# Nanobody edits against a bacterial UPF0033 domain-containing protein

Target, a bacterial UPF0033 domain-containing protein: MKVDRELDLRGEVCPFTFVKSKLIIEQMNIGEVLKVILDYYPSVENVPKSMKEEYQEVLAVKQIGENLWEVYIRKAR

Starting nanobody (VHH), numbered sequentially along the chain: QVQLVESGGGLVQAGGSLRLSCAASGRIYPDLIIGWFRQAPGKERDIVAAILLGGSSIYYADSVKGRFTISRDNAKNTVYLQMNSLKPEDTAVYYCNASDLNSRPRRTPLSWGQGTQVTVSS

The predicted pose of the binder on its target:
């Protein structure tokens, strides 16, 4: 999967994980993919949910280690 | 490396308006986020609004959408929070905060202002 922007949010918690993700995806072009790296489980639920509410496309939520996730979001709007 | 000073708080009746200012000095750069937070007695400090300086991207908490507006004046390095249609539940100490969009929290210490009191009476 092509990734256009990467955001490392390890050590960050809700709601800042969503806040930072929203601030960066608003700068991106429609069709571009943001990868967000998370190590706080409530954000793994909150970030995809909140991005869908912002009318963005959540492409994948992948666990890549113990307490480590990647979320892939395509800017749709 | 960023110093923040809040001002503009006060006492206002419900339905009224206030404009808060967050004057920033020191190292100002495009990936800096200036956020407004508030803390009512006995409650946690909650985010209200945030602005990314380089891209003008903006976040609002649901509780303030449509009532509060965050903006900036780059010439003055100042971020404003225009608060309209104020309610008693908006009563809190308001803080501004600076953080880096691309840095993990441990590598870029959060910078906080001293706070400014907002009291909304019925």
């Amino acid at each position: 999967m092509k990734v256009d922007r990467e955001l490392d949010l390890r050590g960050e918690v809700c709601p800042f994980t969503f806040v930072k993700s929203k601030l960066i995806i608003e700068q991106m072009n429609i069709g571009e993919v943001l990868k967000v790296i998370l190590d706080y489980y409530p954000s793994v639920e909150n970030v995809p949910k909140s991005m869908k509410e912002e009318y963005q496309e959540v492409l994948a939520v992948k666990q890549i280690g113990e307490n480590l996730w990647e979320v892939y979001i395509r800017k749709a709007r | 490396q960023v110093q923040l000073v809040e001002s503009g708080g006060g006492l206002v009746q419900a339905g009224g308006s206030l404009r808060l200012s967050c004057a920033a000095s020191g190292r100002i750069y495009p990936d800096l986020i200036i956020g407004w937070f508030r803390q009512a007695p006995g409650k946690e400090r909650d985010i209200v609004a945030a602005i990314l300086l380089g891209g003008s991207s903006i976040y609002y908490a649901d509780s303030v959408k449509g009532r509060f507006t965050i903006s900036r004046d780059n010439a003055k390095n100042t971020v404003y929070l225009q608060m309209n249609s104020l309610k008693p539940e908006d009563t809190a100490v308001y803080y501004c905060n600076a953080s880096d969009l691309n840095s993990r929290p441990r590598r870029t210490p959060l910078s906080w202002g001293q706070g400014t009191q907002v009291t909304v009476s019925s």

All structures here are computed, as is every judgement of whether an edit strengthens, weakens or maintains binding; nothing is measured.

## CDR2 and the target helix

S57G/Y59F, made on the starting nanobody, is predicted to be deleterious. In the binder's CDR2, F59 keeps the contacts of Y59 with target F18, V19 and K22. G57, however, gives up the serine's hydrogen bond to the backbone of target L23 and most of its packing there. That seems the likelier cost, though the edits are not tested separately. The starting design remains the parent sequence, the best so far, on which each candidate is built and against which it is judged.

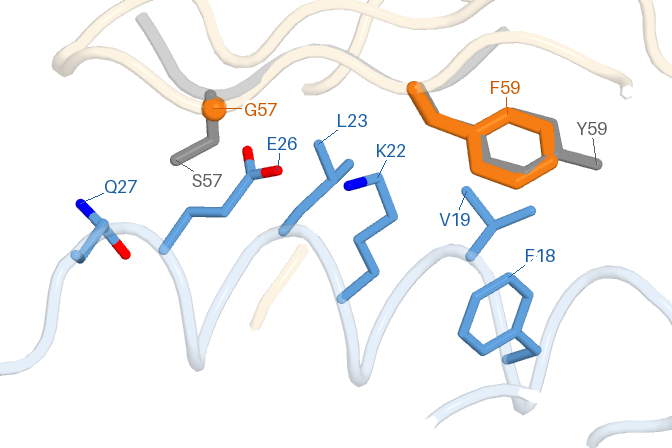
Y59F and S57G near target F18, V19, K22 and L23, with old side chains gray, new ones orange and target residues blue. Only one of the repeated predictions is pictured each time, with dashes for its possible hydrogen bonds; the description keeps to bonds found in a majority of the models.

## The CDR loops around target K20 and D8

L101I/S103N gives a better predicted binder and becomes the parent sequence. In CDR3, I101 lies against target K20 and I24 as the leucine did, while N103, like the serine, only grazes K20. These contacts do not explain the gain.

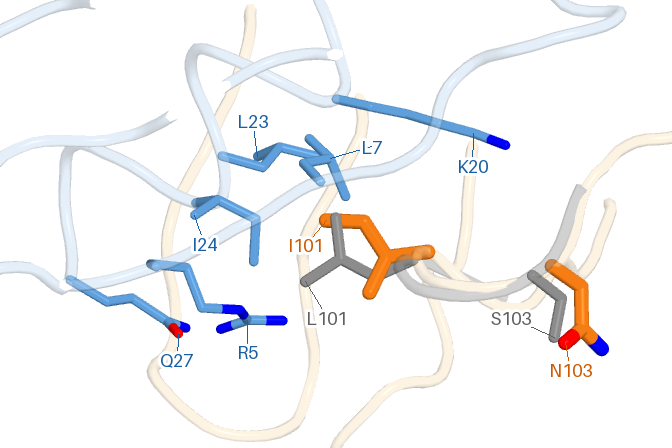
L101I and S103N near target L7, K20, L23 and I24.

I33V/I58T is predicted to be beneficial and is carried forward. The shorter V33 in CDR1 keeps target L23 but releases K20, and position 58 in CDR2 stays peripheral. Elsewhere, binder D31 gains a salt bridge to target R5, I101 reaches target L7, and N102 hydrogen-bonds to the backbone of target D8. The benefit may come from the neighbouring loops settling more closely onto the target.

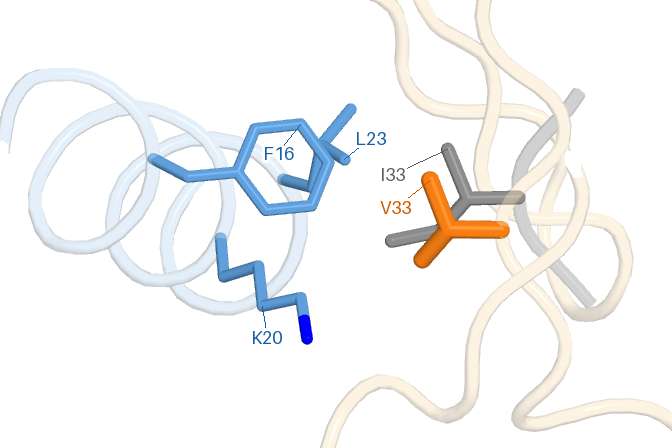
I33V beside target F16, K20 and L23.

The predicted effect of L53W/N102D is neutral, so the parent sequence stands. Neither residue at CDR2 position 53 touches the target consistently. D102 keeps the bond to the backbone of target D8 and packs against that residue, but brings two negative charges together. A new backbone hydrogen bond from binder T58 to target E26 may help offset lost contacts, including the salt bridge to target R5.

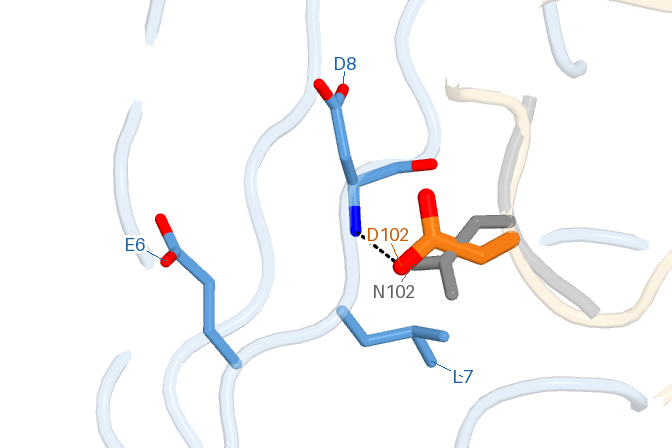
N102D beside target E6, L7 and D8.

I101D/R104Y makes a much poorer predicted binder. I101 sits among target L7, K20, L23 and I24, a largely nonpolar patch where a carboxylate would be costly to bury, and D101 hardly makes contact. Y104 retains target R10 without the arginine's charge repulsion, but loses D8. The binder shifts, and its N102 and N103 both lose their hydrogen bonds to the backbone of target D8.

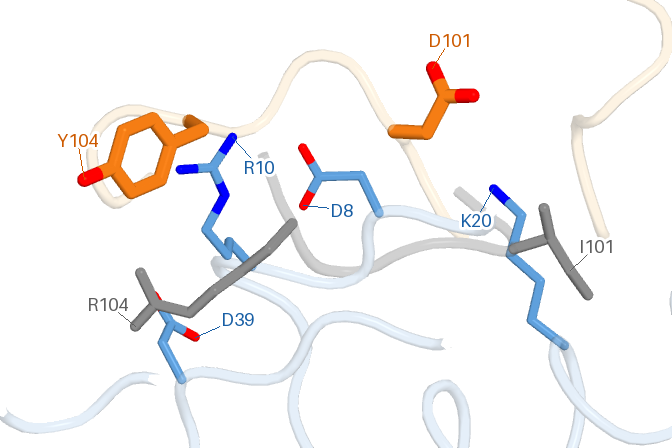
I101D and R104Y near target D8, R10 and K20, with the old binder laid onto the new pose.

## Polar contacts of the three loops

I51L/S57D is predicted to be strongly deleterious. CDR2 position 51 only brushes target L23 with either side chain. D57 loses the serine's bond to the L23 backbone and sits against target E26. An ionized aspartate cannot donate that hydrogen bond and should repel the glutamate, which makes it the more plausible cause.

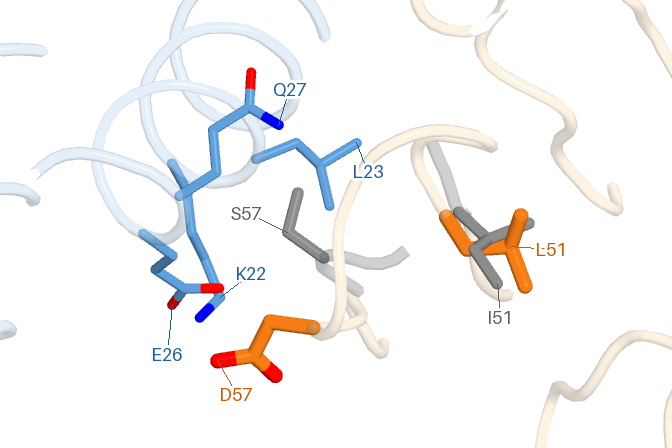
S57D and I51L near target K22, L23, E26 and Q27.

With S56D/S99D, predicted binding improves, and this candidate becomes the parent sequence. D56 in CDR2 makes only glancing contact with target Q27. In CDR3, D99 turns a marginal contact with target K20 into a salt bridge. The charge pairing probably outweighs two new like-charge approaches, of D99 to target E12 and of binder R106 to target K20.

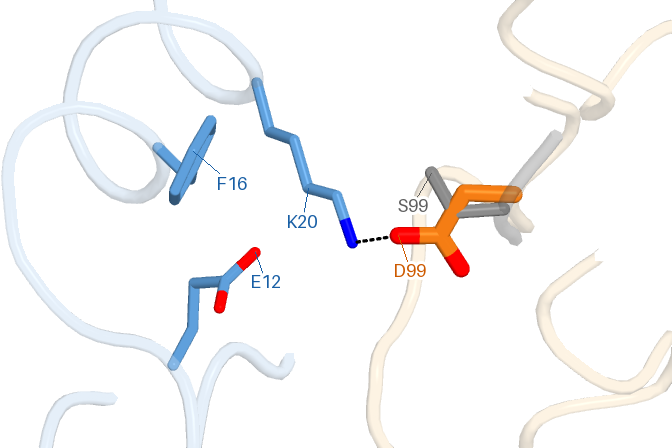
S99D near target E12, F16 and K20.

D31N/G55P is a far poorer predicted binder. The neutral N31 cannot keep the salt bridge to target R5. P55 rests against target Q27, but proline restricts the backbone far more than glycine and may distort CDR2. Binder S57 loses its hydrogen bond to Q27, and D100 its backbone bond to target K20. A new salt bridge between binder R106 and target E12 does not appear to compensate.

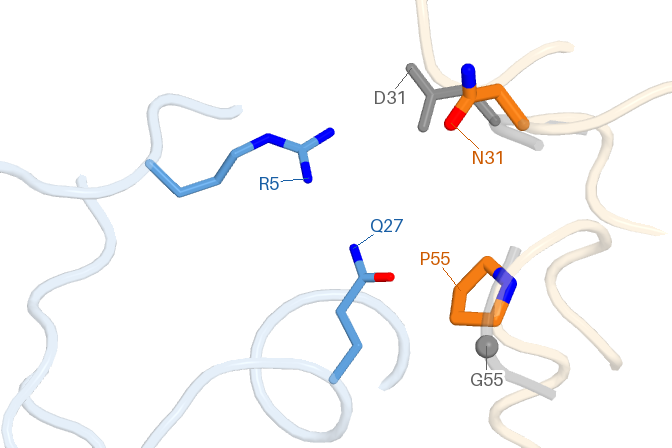
D31N and G55P with target R5 and Q27.

S57F/D99N is predicted to be highly deleterious. No reliable bound arrangement emerges, so the new contacts cannot be read. In the parent sequence, S57 hydrogen-bonds to target Q27 and the L23 backbone, which a phenyl ring cannot do. N99 also lacks the charge that pairs with target K20.

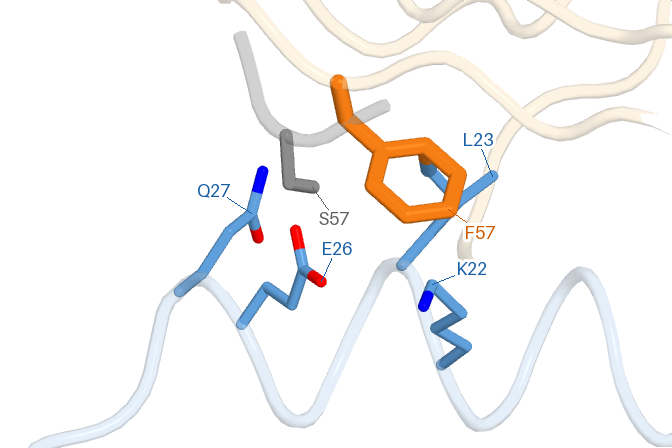
S57F near target K22, L23, E26 and Q27.

## Nonpolar patches and their neighbours

V33I/Y59T sharply lowers predicted binding. I33 regains target K20, while the small T59 touches target K22 and L23 but no longer covers F18 and V19 as the aromatic ring did. Binder I47 also loses target F16. The contacts with target R5 and L7, which appeared alongside V33, disappear, so both edits may contribute.

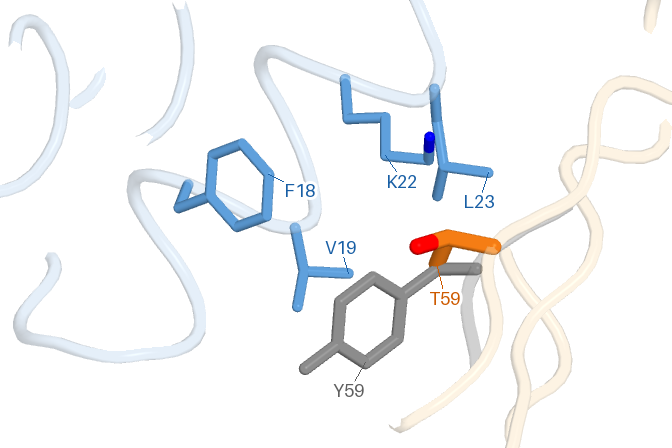
Y59T beside target F18, V19, K22 and L23.

S57H/I101W is a poorer predicted binder. H57 keeps a hydrogen bond to target Q27 but loses L23. W101 retains the isoleucine's partners and adds a backbone bond to target K20, yet the whole binder moves. Its framework residues F37 and I47 leave target F16, with F37 moving to P15 and V19, and the salt bridge to target R5 breaks. The larger side chains may fit only by displacing the rest of the interface.

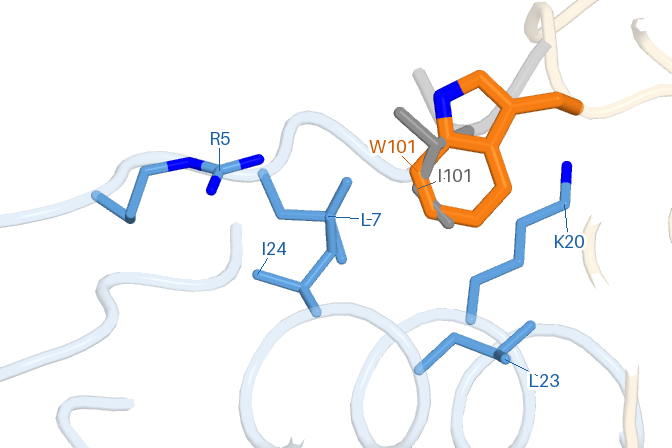
I101W among target L7, K20, L23 and I24.

For D100Q/I101W, the predicted effect is strongly deleterious. Q100 preserves the hydrogen bond to target K20, which uses the binder's backbone. W101 touches target L7 and I24 but loses K20 and L23. Binder D31 also parts from target R5, and L52 from L23. Tryptophan again seems an awkward fit, although a cost from Q100 cannot be excluded.

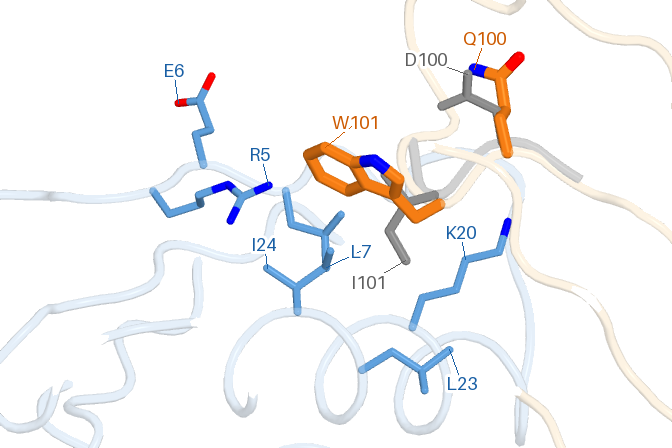
I101W and D100Q near target R5, L7, K20, L23 and I24.

S57F/N103S yields a much poorer predicted binder, with no trustworthy model of the complex. In the parent sequence, N103 now touches target L9 and hydrogen-bonds to K20 and the backbones of D8 and R10, a network that the shorter serine may not span. Still, S103 is compatible with a confident starting complex, and both candidates containing F57 lack one, which points toward the phenylalanine.

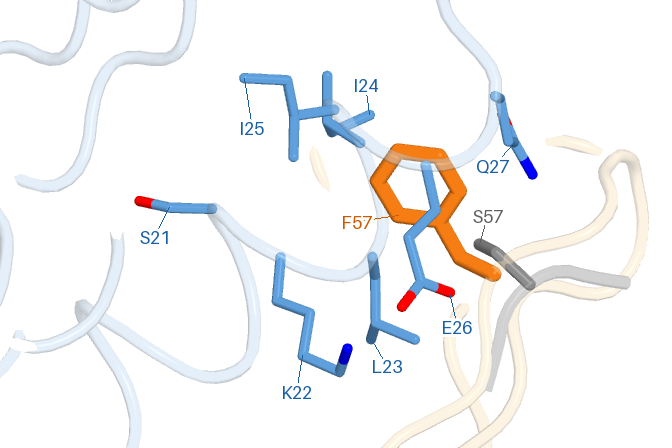
S57F near target K22, L23, E26 and Q27, with the variant laid onto the earlier design's pose.

V33W/R104K is predicted to be deleterious. W33 extends beyond target L23 to F16 and K20, but binder D99 loses its salt bridge to K20 and Y59 loses target K22. K104 keeps target D8 and leaves R10. The indole may crowd K20, so that broader packing comes at the expense of a useful charge pair.

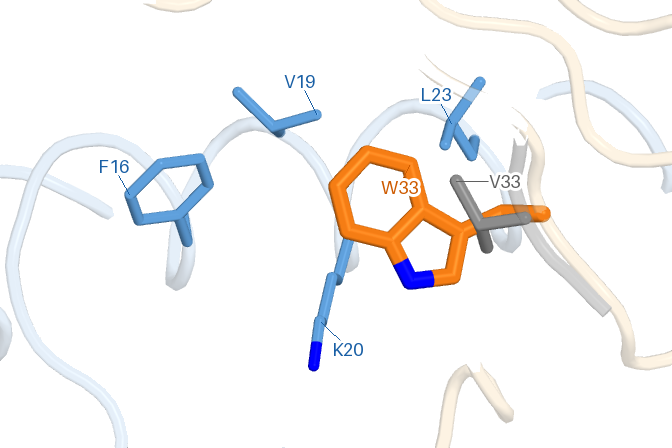
V33W against target F16, V19, K20 and L23.

## CDR3 and the target loop from L9 to E12

I101L/N103R is predicted to be markedly deleterious. L101 holds target K20 and I24 but not L7 or L23. R103 forms a salt bridge with target E12, but gives up the asparagine's hydrogen bonds and brings positive charge near K20. Binder D100 and N102 lose their bonds to target K20 and D8, suggesting that one new salt bridge cannot replace this network.

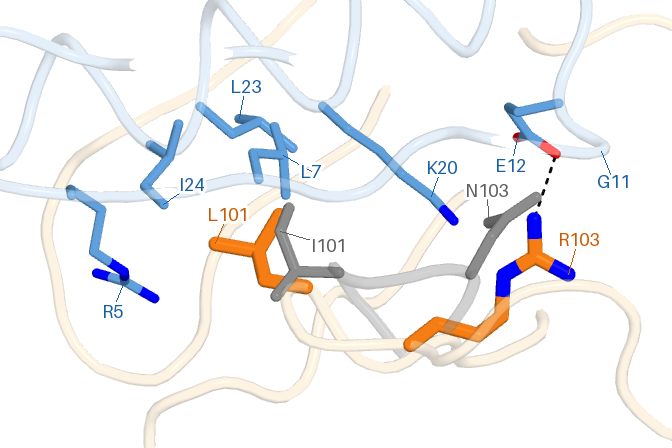
I101L and N103R near target L7, E12, K20, L23 and I24.

G55N/I101W is a far poorer predicted binder. N55 makes no lasting contact, where glycine skimmed target Q27. W101 abandons the isoleucine's patch for target E12, and the binder shifts, separating its D31 from target R5, I47 from F16 and L52 from L23. Every candidate with W101 scores below its parent sequence and loses the R5 salt bridge, which suggests excess bulk, although each carries a second edit.

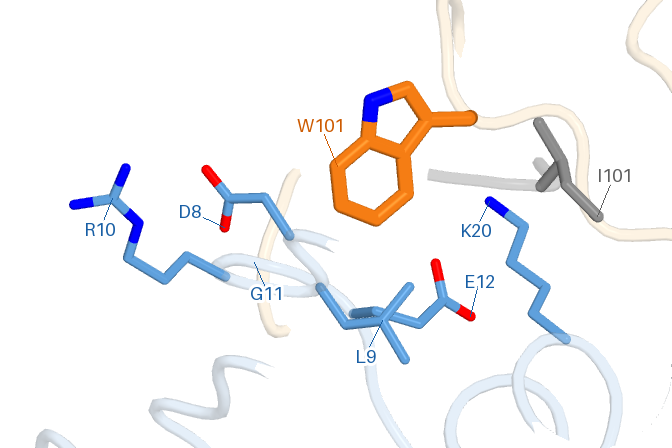
I101W near target R10, G11, E12 and K20, with the old binder laid onto the new pose.

## What the target favors

The best design carries I33V/S56D/I58T/S99D/L101I/S103N. It is a far better predicted binder than the start, and its interface is modelled with confidence.

Final sequence: QVQLVESGGGLVQAGGSLRLSCAASGRIYPDLVIGWFRQAPGKERDIVAAILLGGDSTYYADSVKGRFTISRDNAKNTVYLQMNSLKPEDTAVYYCNADDINNRPRRTPLSWGQGTQVTVSS

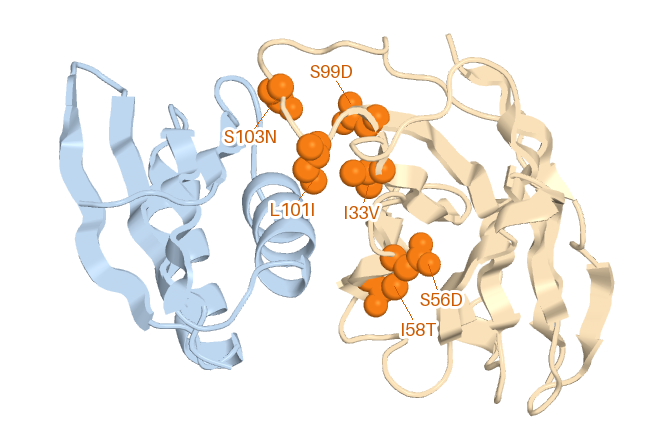
The whole final complex, with the target pale blue, the binder pale orange and side chains that differ from the start as orange spheres.

The predictions favor nonpolar cover for the target's helical face. Binder F37 and I47 meet target F16, an aromatic ring at 59 covers F18, V19 and K22, and V33 and L52 meet L23. At binder position 101, a medium-sized, branched isoleucine suits the patch formed by target L7, K20, L23 and I24.

Around this core, they favor specific polar partners. Binder D31 and D99 pair with target R5 and K20, and a small hydroxyl at 57 bonds to target Q27 and the L23 backbone. Binder N103 ties CDR3 to target K20 and the backbone of D8 and R10, helped by N102, where aspartate also appears tolerated.

The predictions argue against replacing binder S57, putting tryptophan at 33 or 101, aspartate at 101 or arginine at 103, shrinking the ring at 59, or trading away G55. Because all edits come in pairs, these preferences for individual positions remain inferences.